A surface that mixes oily side chains with charged ones poses a chemical problem: a binder must cover the former without stranding the latter away from water. The target here, the archaeal UPF0179 protein D6733_04365, presents such a surface across its loops, strands and helices.

Target sequence: MVFMIALVDSRCAKEGYEFIYLGVSEECGGCGLRLPCHHNLERGRKYAVTEVRDKSHPCPVFGEVTVCEVQEPSVDAAIEAKGAFPGSSVSFRPQSCGEVFCSHAGYCAPEGLREGDRCTVVELKREIECRDGRRLVIAALRRV

Starting design, an 81-residue helical minibinder: PSEEAKEAYRKLLEILRESGRMSERELYNELKEFVKKYEKIKDFPEVIEIFIKQYGKQYGNIYRNFFNELKKLLEELKKAQ

In silico complex, binder last:
Amino acid sequence: MVFMIALVDSRCAKEGYEFIYLGVSEECGGCGLRLPCHHNLERGRKYAVTEVRDKSHPCPVFGEVTVCEVQEPSVDAAIEAKGAFPGSSVSFRPQSCGEVFCSHAGYCAPEGLREGDRCTVVELKREIECRDGRRLVIAALRRV
Amino acid sequence: PSEEAKEAYRKLLEILRESGRMSERELYNELKEFVKKYEKIKDFPEVIEIFIKQYGKQYGNIYRNFFNELKKLLEELKKAQ
């Protein structure tokens, strides 16, 4: 079993807390973390705290960070409705269009996923009315 | 929507993405500079309202400090009108 480890702002360090891993900031380098206390994490991916460990460090950015075990959760994303069902496989593709103020824009290029990611559809949530005529559905995607 | 409004909207998204590395003071300063730059565009509070509506449900917990500060900013702008 491989553990993914993150240093999380202690104010947010609770089971179920989700965040986007941004890498080690220059200012947090002074937290004594030149060796990775972030273990097996990929920059730009979404993680959820599964267990809070009893170990904390001072951090100039957040005041204090806490060592947490994390897992990569599903990410809600817009995908083509055709052929989408729970258990199906998709290669994630951003569904961008030219509409800046679209009510669904956050699902079309969600944080945590990249073009080409192989994902399993965990759940279909709802269909989206897309102005360009495409039939899209918001789905919970889990990377494989 | 004007090109300035679109630029402001994209700038908010940039600040959101970087806010996870910012202290509360840094975030406050970034948002104050954002207001100085864009406050004179037509419907500036509406740009912020739309942003909160579009991204707040999906990212509000992940970027809690950002949305807390942005909502305070919006309330201040509405009172000034």

All structures and binding outcomes here are computed predictions, not measurements. Each trial mutates the template, meaning the best design so far, and is compared with it. Residues belong to the binder unless identified as the target's.

## Trial 1: Lys6 and Ile62

Problem: With Lys6→Phe + Ile62→Ser, does the binder hold on differently?

Solution: Yes, predicted binding falls sharply, and no reliable pose emerges. In the template, Lys6 (helix 1) rests on target Val100, and Ile62 (helix 3) on target Glu18 and Phe19. Small, polar serine may leave that patch uncovered, but either mutation could be responsible.

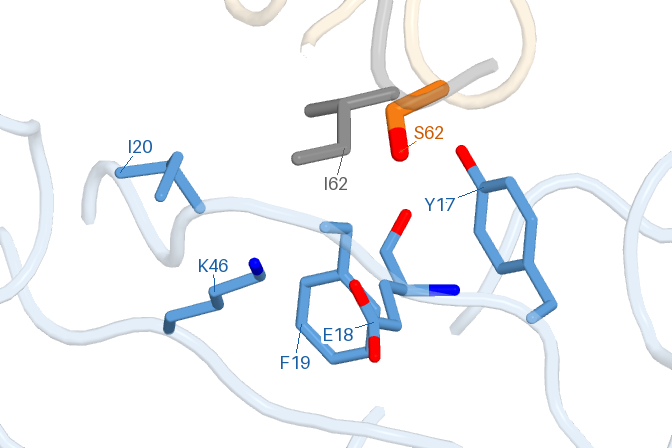
Ile62→Ser overlaid on the template pose near target Glu18 and Phe19, with the old side chain gray, the new one orange and target residues blue. Dashes in these pictures mark polar contacts in a single prediction; the text follows the consensus of the predictions, so the two can differ.

## Trial 2: Tyr55 and Arg64

Problem: Is Tyr55→Glu + Arg64→Lys worth making?

Solution: Probably not; a large loss is predicted, with uncertain docking. Tyr55 (helix 3) lies against target Gly106, where glutamate would replace a broad ring with a charge. Lysine keeps the positive charge of Arg64 (helix 4) near target Arg11. The two effects cannot be separated.

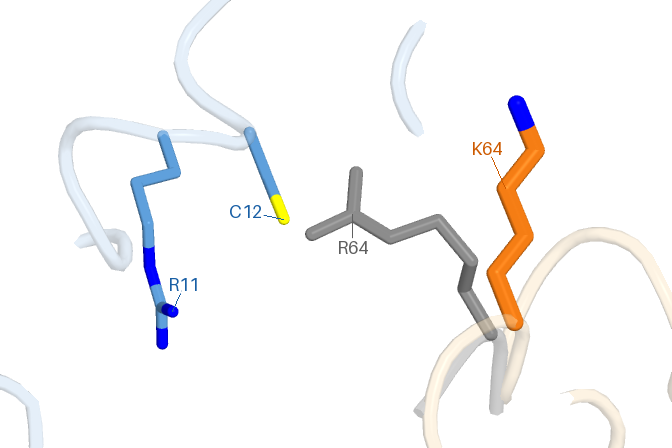
Arg64→Lys overlaid on the template pose near target Arg11 and Cys12.

## Trial 3: Arg64

Problem: Say we introduce Arg64→Asp alone. Gain, loss or no real change?

Solution: A predicted loss, without a trustworthy pose. Reversing the charge beside target Arg11 should turn repulsion into attraction, so the contacts do not explain this result.

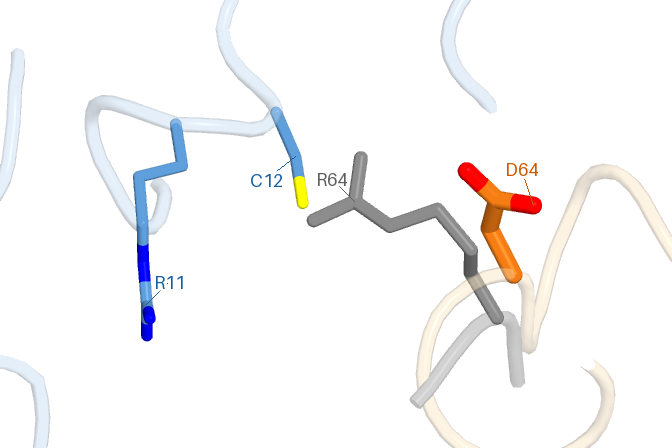
Arg64→Asp with target Arg11 and Cys12.

## Trial 4: Arg17

Problem: Does Arg17→Gly alter the binder's grip?

Solution: Yes, the modelled grip is far weaker and the placement unresolved. Arg17 (helix 1) lies against the oppositely charged target Glu111. Glycine removes that side chain and may also loosen the helix.

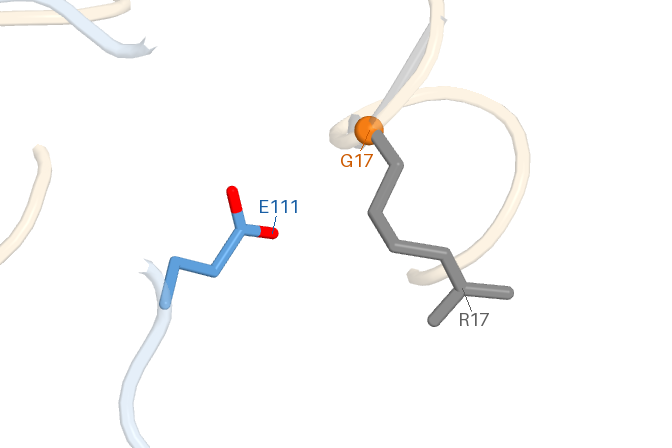
Arg17→Gly overlaid on the template pose near target Glu111.

## Trial 5: Ile62

Problem: Would Ile62→Pro pay off?

Solution: Probably not; predicted binding drops steeply, leaving no dependable pose. Proline has less reach toward target Glu18 and Phe19 and lacks a backbone NH, so it may both uncover the patch and distort helix 3.

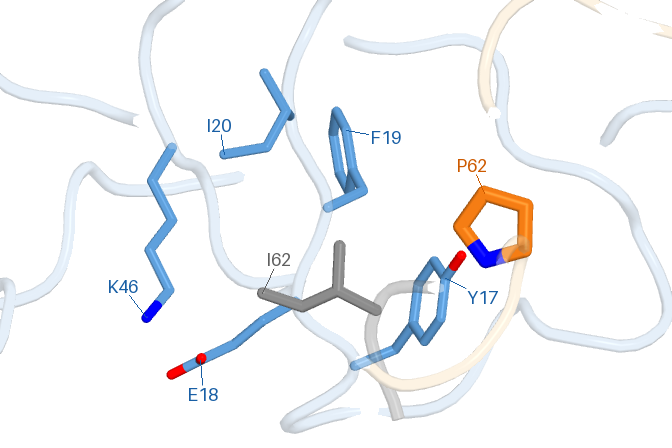
Ile62→Pro overlaid on the template pose near target Glu18 and Phe19.

## Trial 6: Arg10 and Tyr59

Problem: Suppose we make Arg10→Glu + Tyr59→Phe. Gain, loss or neither?

Solution: A large predicted loss, with the docking in doubt. Arg10 (helix 1) only grazes target Val100, while Tyr59 (helix 3) touches target Glu111 and hydrogen-bonds to its backbone. Phenylalanine lacks the hydroxyl, a plausible cost, though the charge reversal could also contribute.

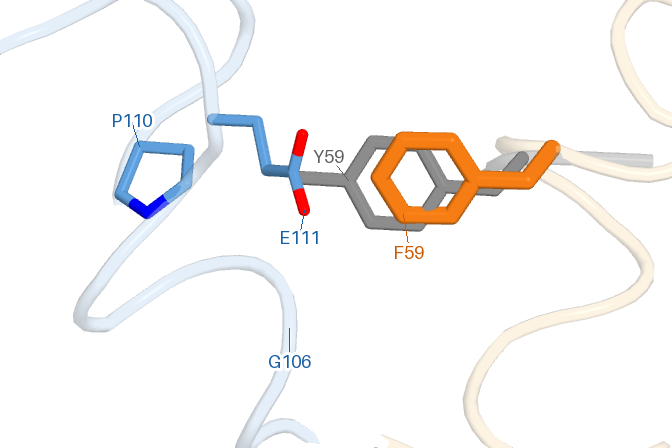
Tyr59→Phe overlaid on the template pose near target Pro110 and Glu111.

## Trial 7: Tyr9 and Ile62

Problem: If we swap in Tyr9→Arg + Ile62→Thr, does the hold change?

Solution: Yes, it is predicted to weaken greatly, and no convincing pose is found. Tyr9 (helix 1) covers target Val100 and Phe101, an oily pair ill suited to arginine's charge. Threonine keeps isoleucine's branching but brings polarity toward target Phe19. Either could hurt.

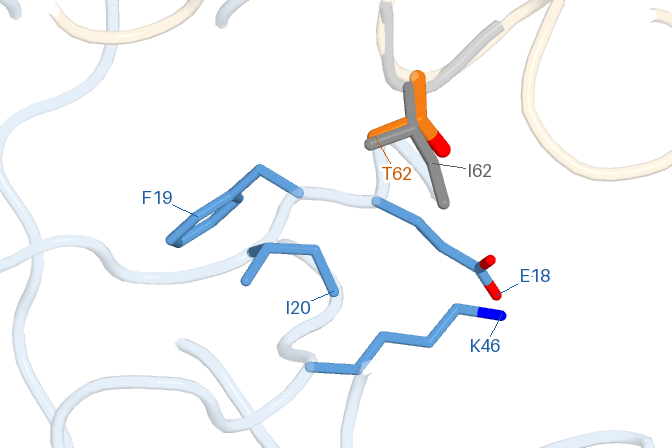
Ile62→Thr overlaid on the template pose near target Glu18 and Phe19.

## Trial 8: Asn65

Problem: Is Asn65→Glu worth trying?

Solution: Probably not; binding is predicted to fall, and the pose is uncertain. Asn65 (helix 4) just brushes target Arg11. As in trial 3, an acid near this arginine brings no benefit, for reasons the contacts leave open.

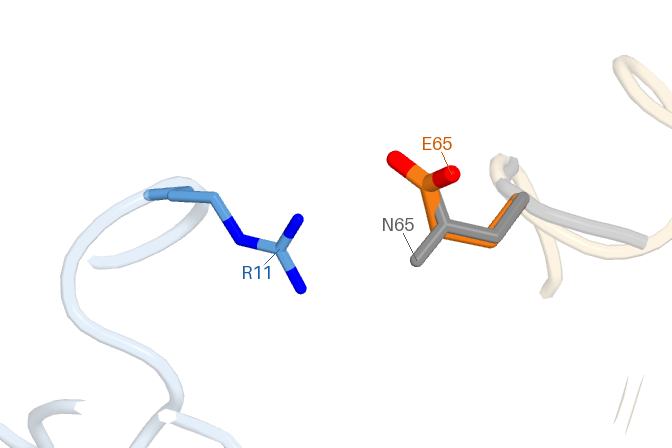
Asn65→Glu with target Arg11.

## Trial 9: Gln58

Problem: Say we engineer in Gln58→Glu. Gain, loss or no real change?

Solution: A heavy predicted loss, with no settled pose. Gln58 (helix 3) sits against target Gly106 and Tyr107 and hydrogen-bonds to the glycine's backbone. Glutamate has nearly the same shape but cannot donate a hydrogen bond, which, with its added charge, probably explains the drop.

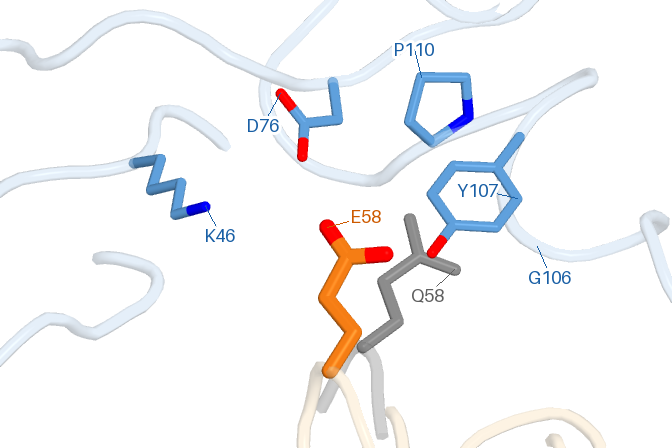
Gln58→Glu overlaid on the template pose near target Gly106 and Tyr107.

## Trial 10: Ser23 and Tyr59

Problem: Does Ser23→Leu + Tyr59→Trp change how the binder holds on?

Solution: Yes, computed binding is much poorer, and the placement unreliable. Ser23, in a loop, meets target Val61, and Tyr59 bonds to the backbone of target Glu111. Both replacements are bulkier and lack a hydroxyl, so crowding or a lost bond could be at fault.

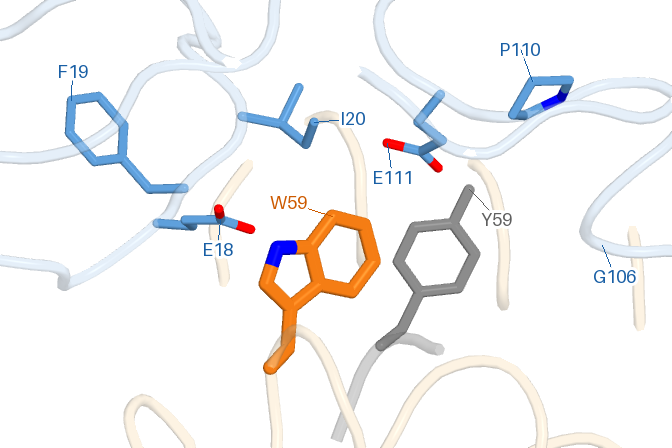
Tyr59→Trp overlaid on the template pose near target Pro110 and Glu111.

## Trial 11: Pro1 and Met22

Problem: Is Pro1→Leu + Met22→Trp worthwhile?

Solution: Not for binding; no real change is expected. At the N-terminus, leucine touches target Phe101 as proline does, and Lys6 now reaches that ring too. Tryptophan, like the loop methionine, only skims target Val61 and Phe62, so its bulk seems unused. The template remains the starting design.

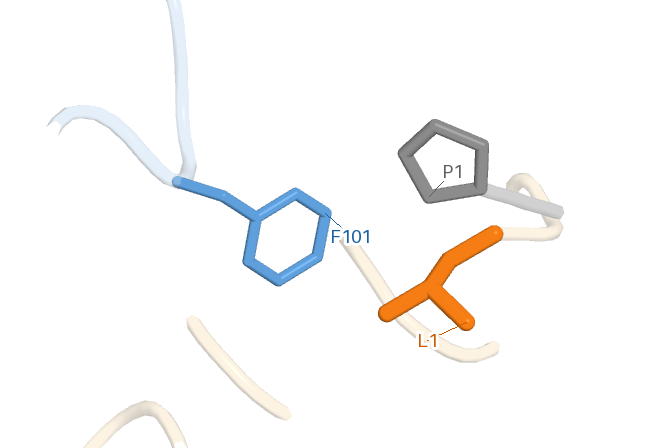
Pro1→Leu with target Phe101.

## Trial 12: Ile50

Problem: Suppose we make Ile50→Leu. Gain, loss or neither?

Solution: A predicted gain, and this becomes the template. Both isomers contact target Phe101 from helix 3, but leucine branches farther from the backbone and may fit the ring better. Lys6 also gains contact with that ring, while Arg21 loses its hydrogen bond to the backbone of target Leu22.

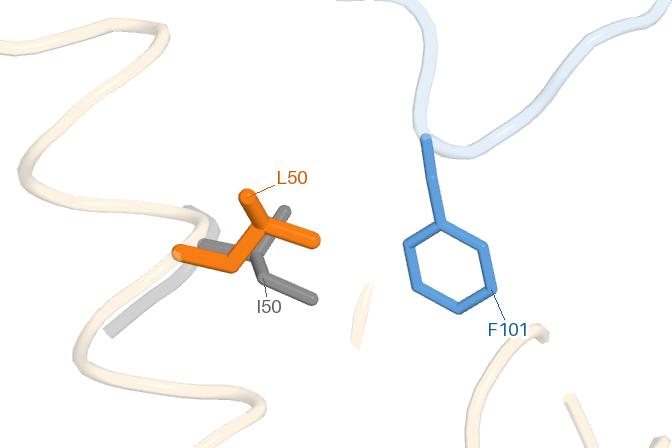
Ile50→Leu with target Phe101.

## Trial 13: Gly20

Problem: With Gly20→Gln, does the binder hold on differently?

Solution: Yes, predicted binding weakens. The loop glycine hardly meets target Leu22 and Phe62, whereas glutamine touches target Phe19 and hydrogen-bonds to the backbone of target Ile20. Arg21 regains its bond, and Ile62 reaches target Lys46. These additions do not explain a loss; perhaps the loop needs glycine's backbone freedom.

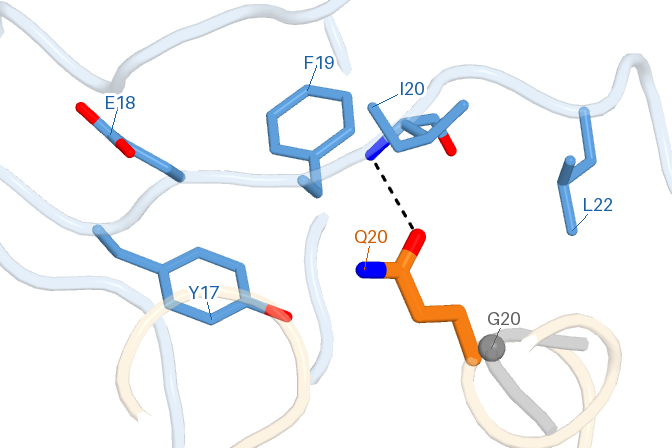
Gly20→Gln with target Phe19, Ile20 and Leu22.

## Trial 14: Arg10 and Arg21

Problem: Would Arg10→Ser + Arg21→Tyr pay off?

Solution: Probably not; a steep fall is predicted, without a credible pose. Arg10 has only marginal contact with target Val100, while the loop residue Arg21 leans on target Leu22. A rigid ring may suit that spot poorly, though neither mutation is tested alone.

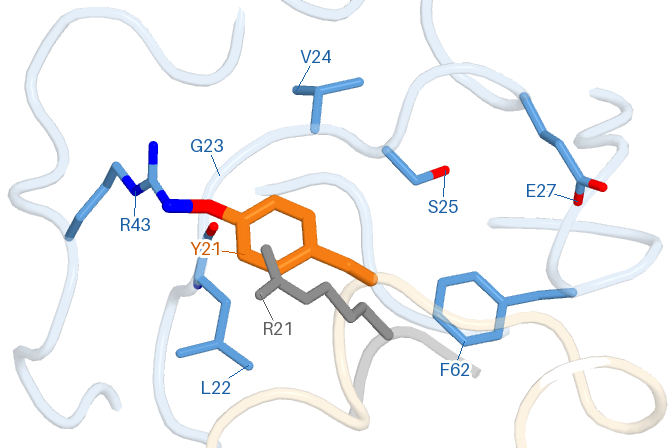
Arg21→Tyr overlaid on the template pose near target Leu22 and Phe62.

## Trial 15: Gln54

Problem: Say we introduce Gln54→Asn. Gain, loss or no real change?

Solution: A large predicted gain, carried forward as the template. From helix 3, both amides hydrogen-bond to the backbone of target Phe101 and touch target Ser103, so the contacts alone give no explanation. Asparagine, one methylene shorter, may make the bond with less strain or less lost flexibility.

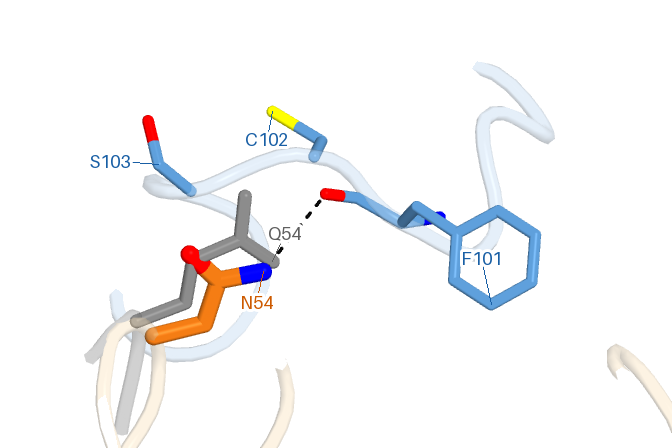
Gln54→Asn with target Phe101, Cys102 and Ser103.

## Trial 16: Gly20

Problem: On this template, does Gly20→Gln alter the grip?

Solution: Yes, the modelled grip weakens, so glycine stays. Glutamine again replaces faint contacts with a hydrogen bond to the backbone of target Ile20. The repeat suggests that the bond does not repay the cost of changing this loop.

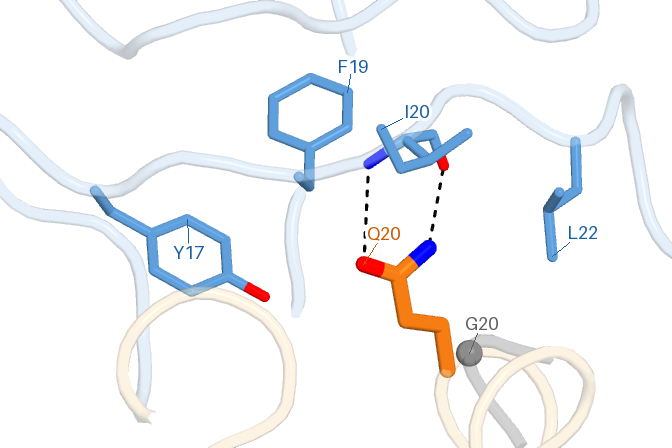
Gly20→Gln with target Phe19, Ile20 and Leu22.

## Trial 17: Arg21 and Gln58

Problem: Is Arg21→Phe + Gln58→Thr worth making?

Solution: Probably not; binding is predicted to fall sharply. Phenylalanine spreads over target Leu22 through Ser25, and threonine still touches target Gly106 and Tyr107. Tyr55 and Ile62 even add contacts with target Ala105 and Lys46, respectively. Yet the template's backbone hydrogen bonds to target Leu22 and Gly106 both disappear, and the extra packing apparently cannot compensate.

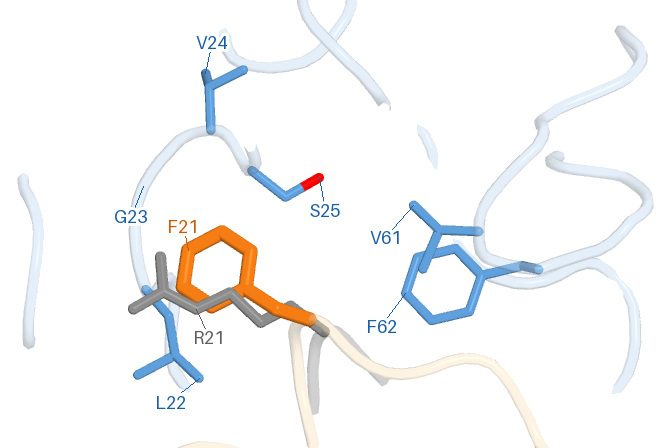
Arg21→Phe with target Leu22, Gly23, Val24 and Ser25.

## Trial 18: Pro1 and Arg10

Problem: Suppose we make Pro1→Met + Arg10→Leu. Gain, loss or neither?

Solution: A predicted gain, and both join the template. Methionine keeps proline's contact with target Phe101, and leucine takes over from arginine, which in the preceding template rests on target Val100. Flexible or branched nonpolar side chains plausibly suit this oily loop, but the credit cannot be divided.

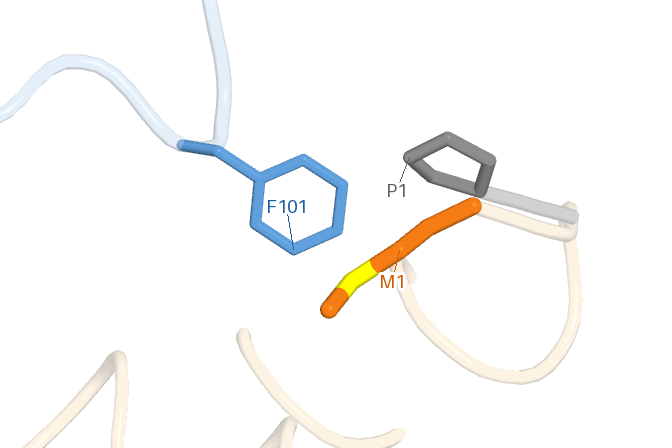
Pro1→Met with target Phe101.

## Trial 19: Tyr63 and Arg64

Problem: If we swap in Tyr63→Phe + Arg64→Pro, does the hold change?

Solution: Yes, it is predicted to improve, and both are kept. The loop residue Tyr63 by now only grazes target Ile20 and Glu111, whereas phenylalanine settles against that isoleucine. Proline removes a positive charge near target Lys14 and lightly touches target Cys12 and Tyr17. It may steady the start of helix 4; charge relief alone seems insufficient, given aspartate's result. Neither mutation is isolated.

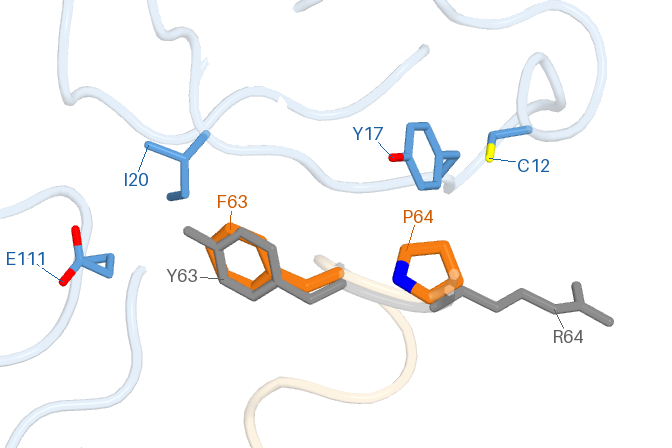
Tyr63→Phe + Arg64→Pro with target Cys12, Tyr17, Ile20 and Glu111.

## What the target wants

The best design carries Pro1→Met + Arg10→Leu + Ile50→Leu + Gln54→Asn + Tyr63→Phe + Arg64→Pro. It is predicted to bind far better than the start, with a confidently modelled interface.

Final sequence: MSEEAKEAYLKLLEILRESGRMSERELYNELKEFVKKYEKIKDFPEVIELFIKNYGKQYGNIFPNFFNELKKLLEELKKAQ

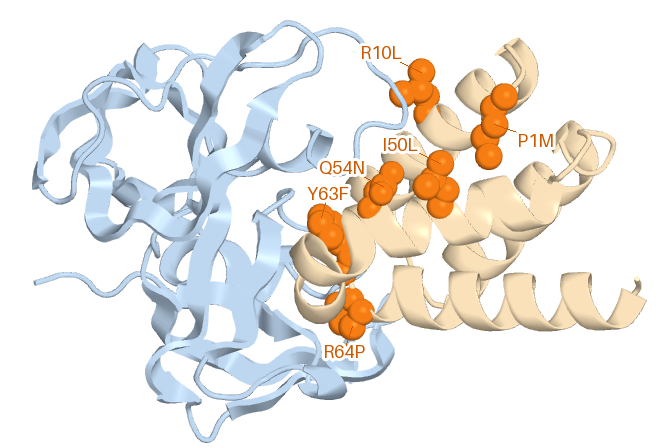
The final complex, with the target pale blue, the binder pale orange and side chains that differ from the start as orange spheres.

The predictions favor largely nonpolar cover for target Val100 and Phe101, supplied by binder Met1, Tyr9, Leu10, Leu50 and the hydrocarbon stem of Lys6. Target Glu18, Phe19 and Ile20 form another patch, met by hydrophobic Ile62 and Phe63.

They also favor well-placed hydrogen bonds to the target's backbone: the short amide of Asn54 to target Phe101, the neutral amide of Gln58 to target Gly106, Tyr59 to target Glu111, and Arg21 to target Leu22. Arg17 forms a salt bridge with target Glu111, and Glu24, never varied, forms one with target Arg11.

On their own, acids at binder positions 58, 64 and 65, glycine at 17, glutamine at 20 and proline at 62 are all disfavored. Rings at 21, polar residues at 62 and replacements for the tyrosines at 9, 55 and 59 also look risky, though they are tested only in pairs. Overall, the predictions reward a refined fit at existing contacts more than a greater number of them.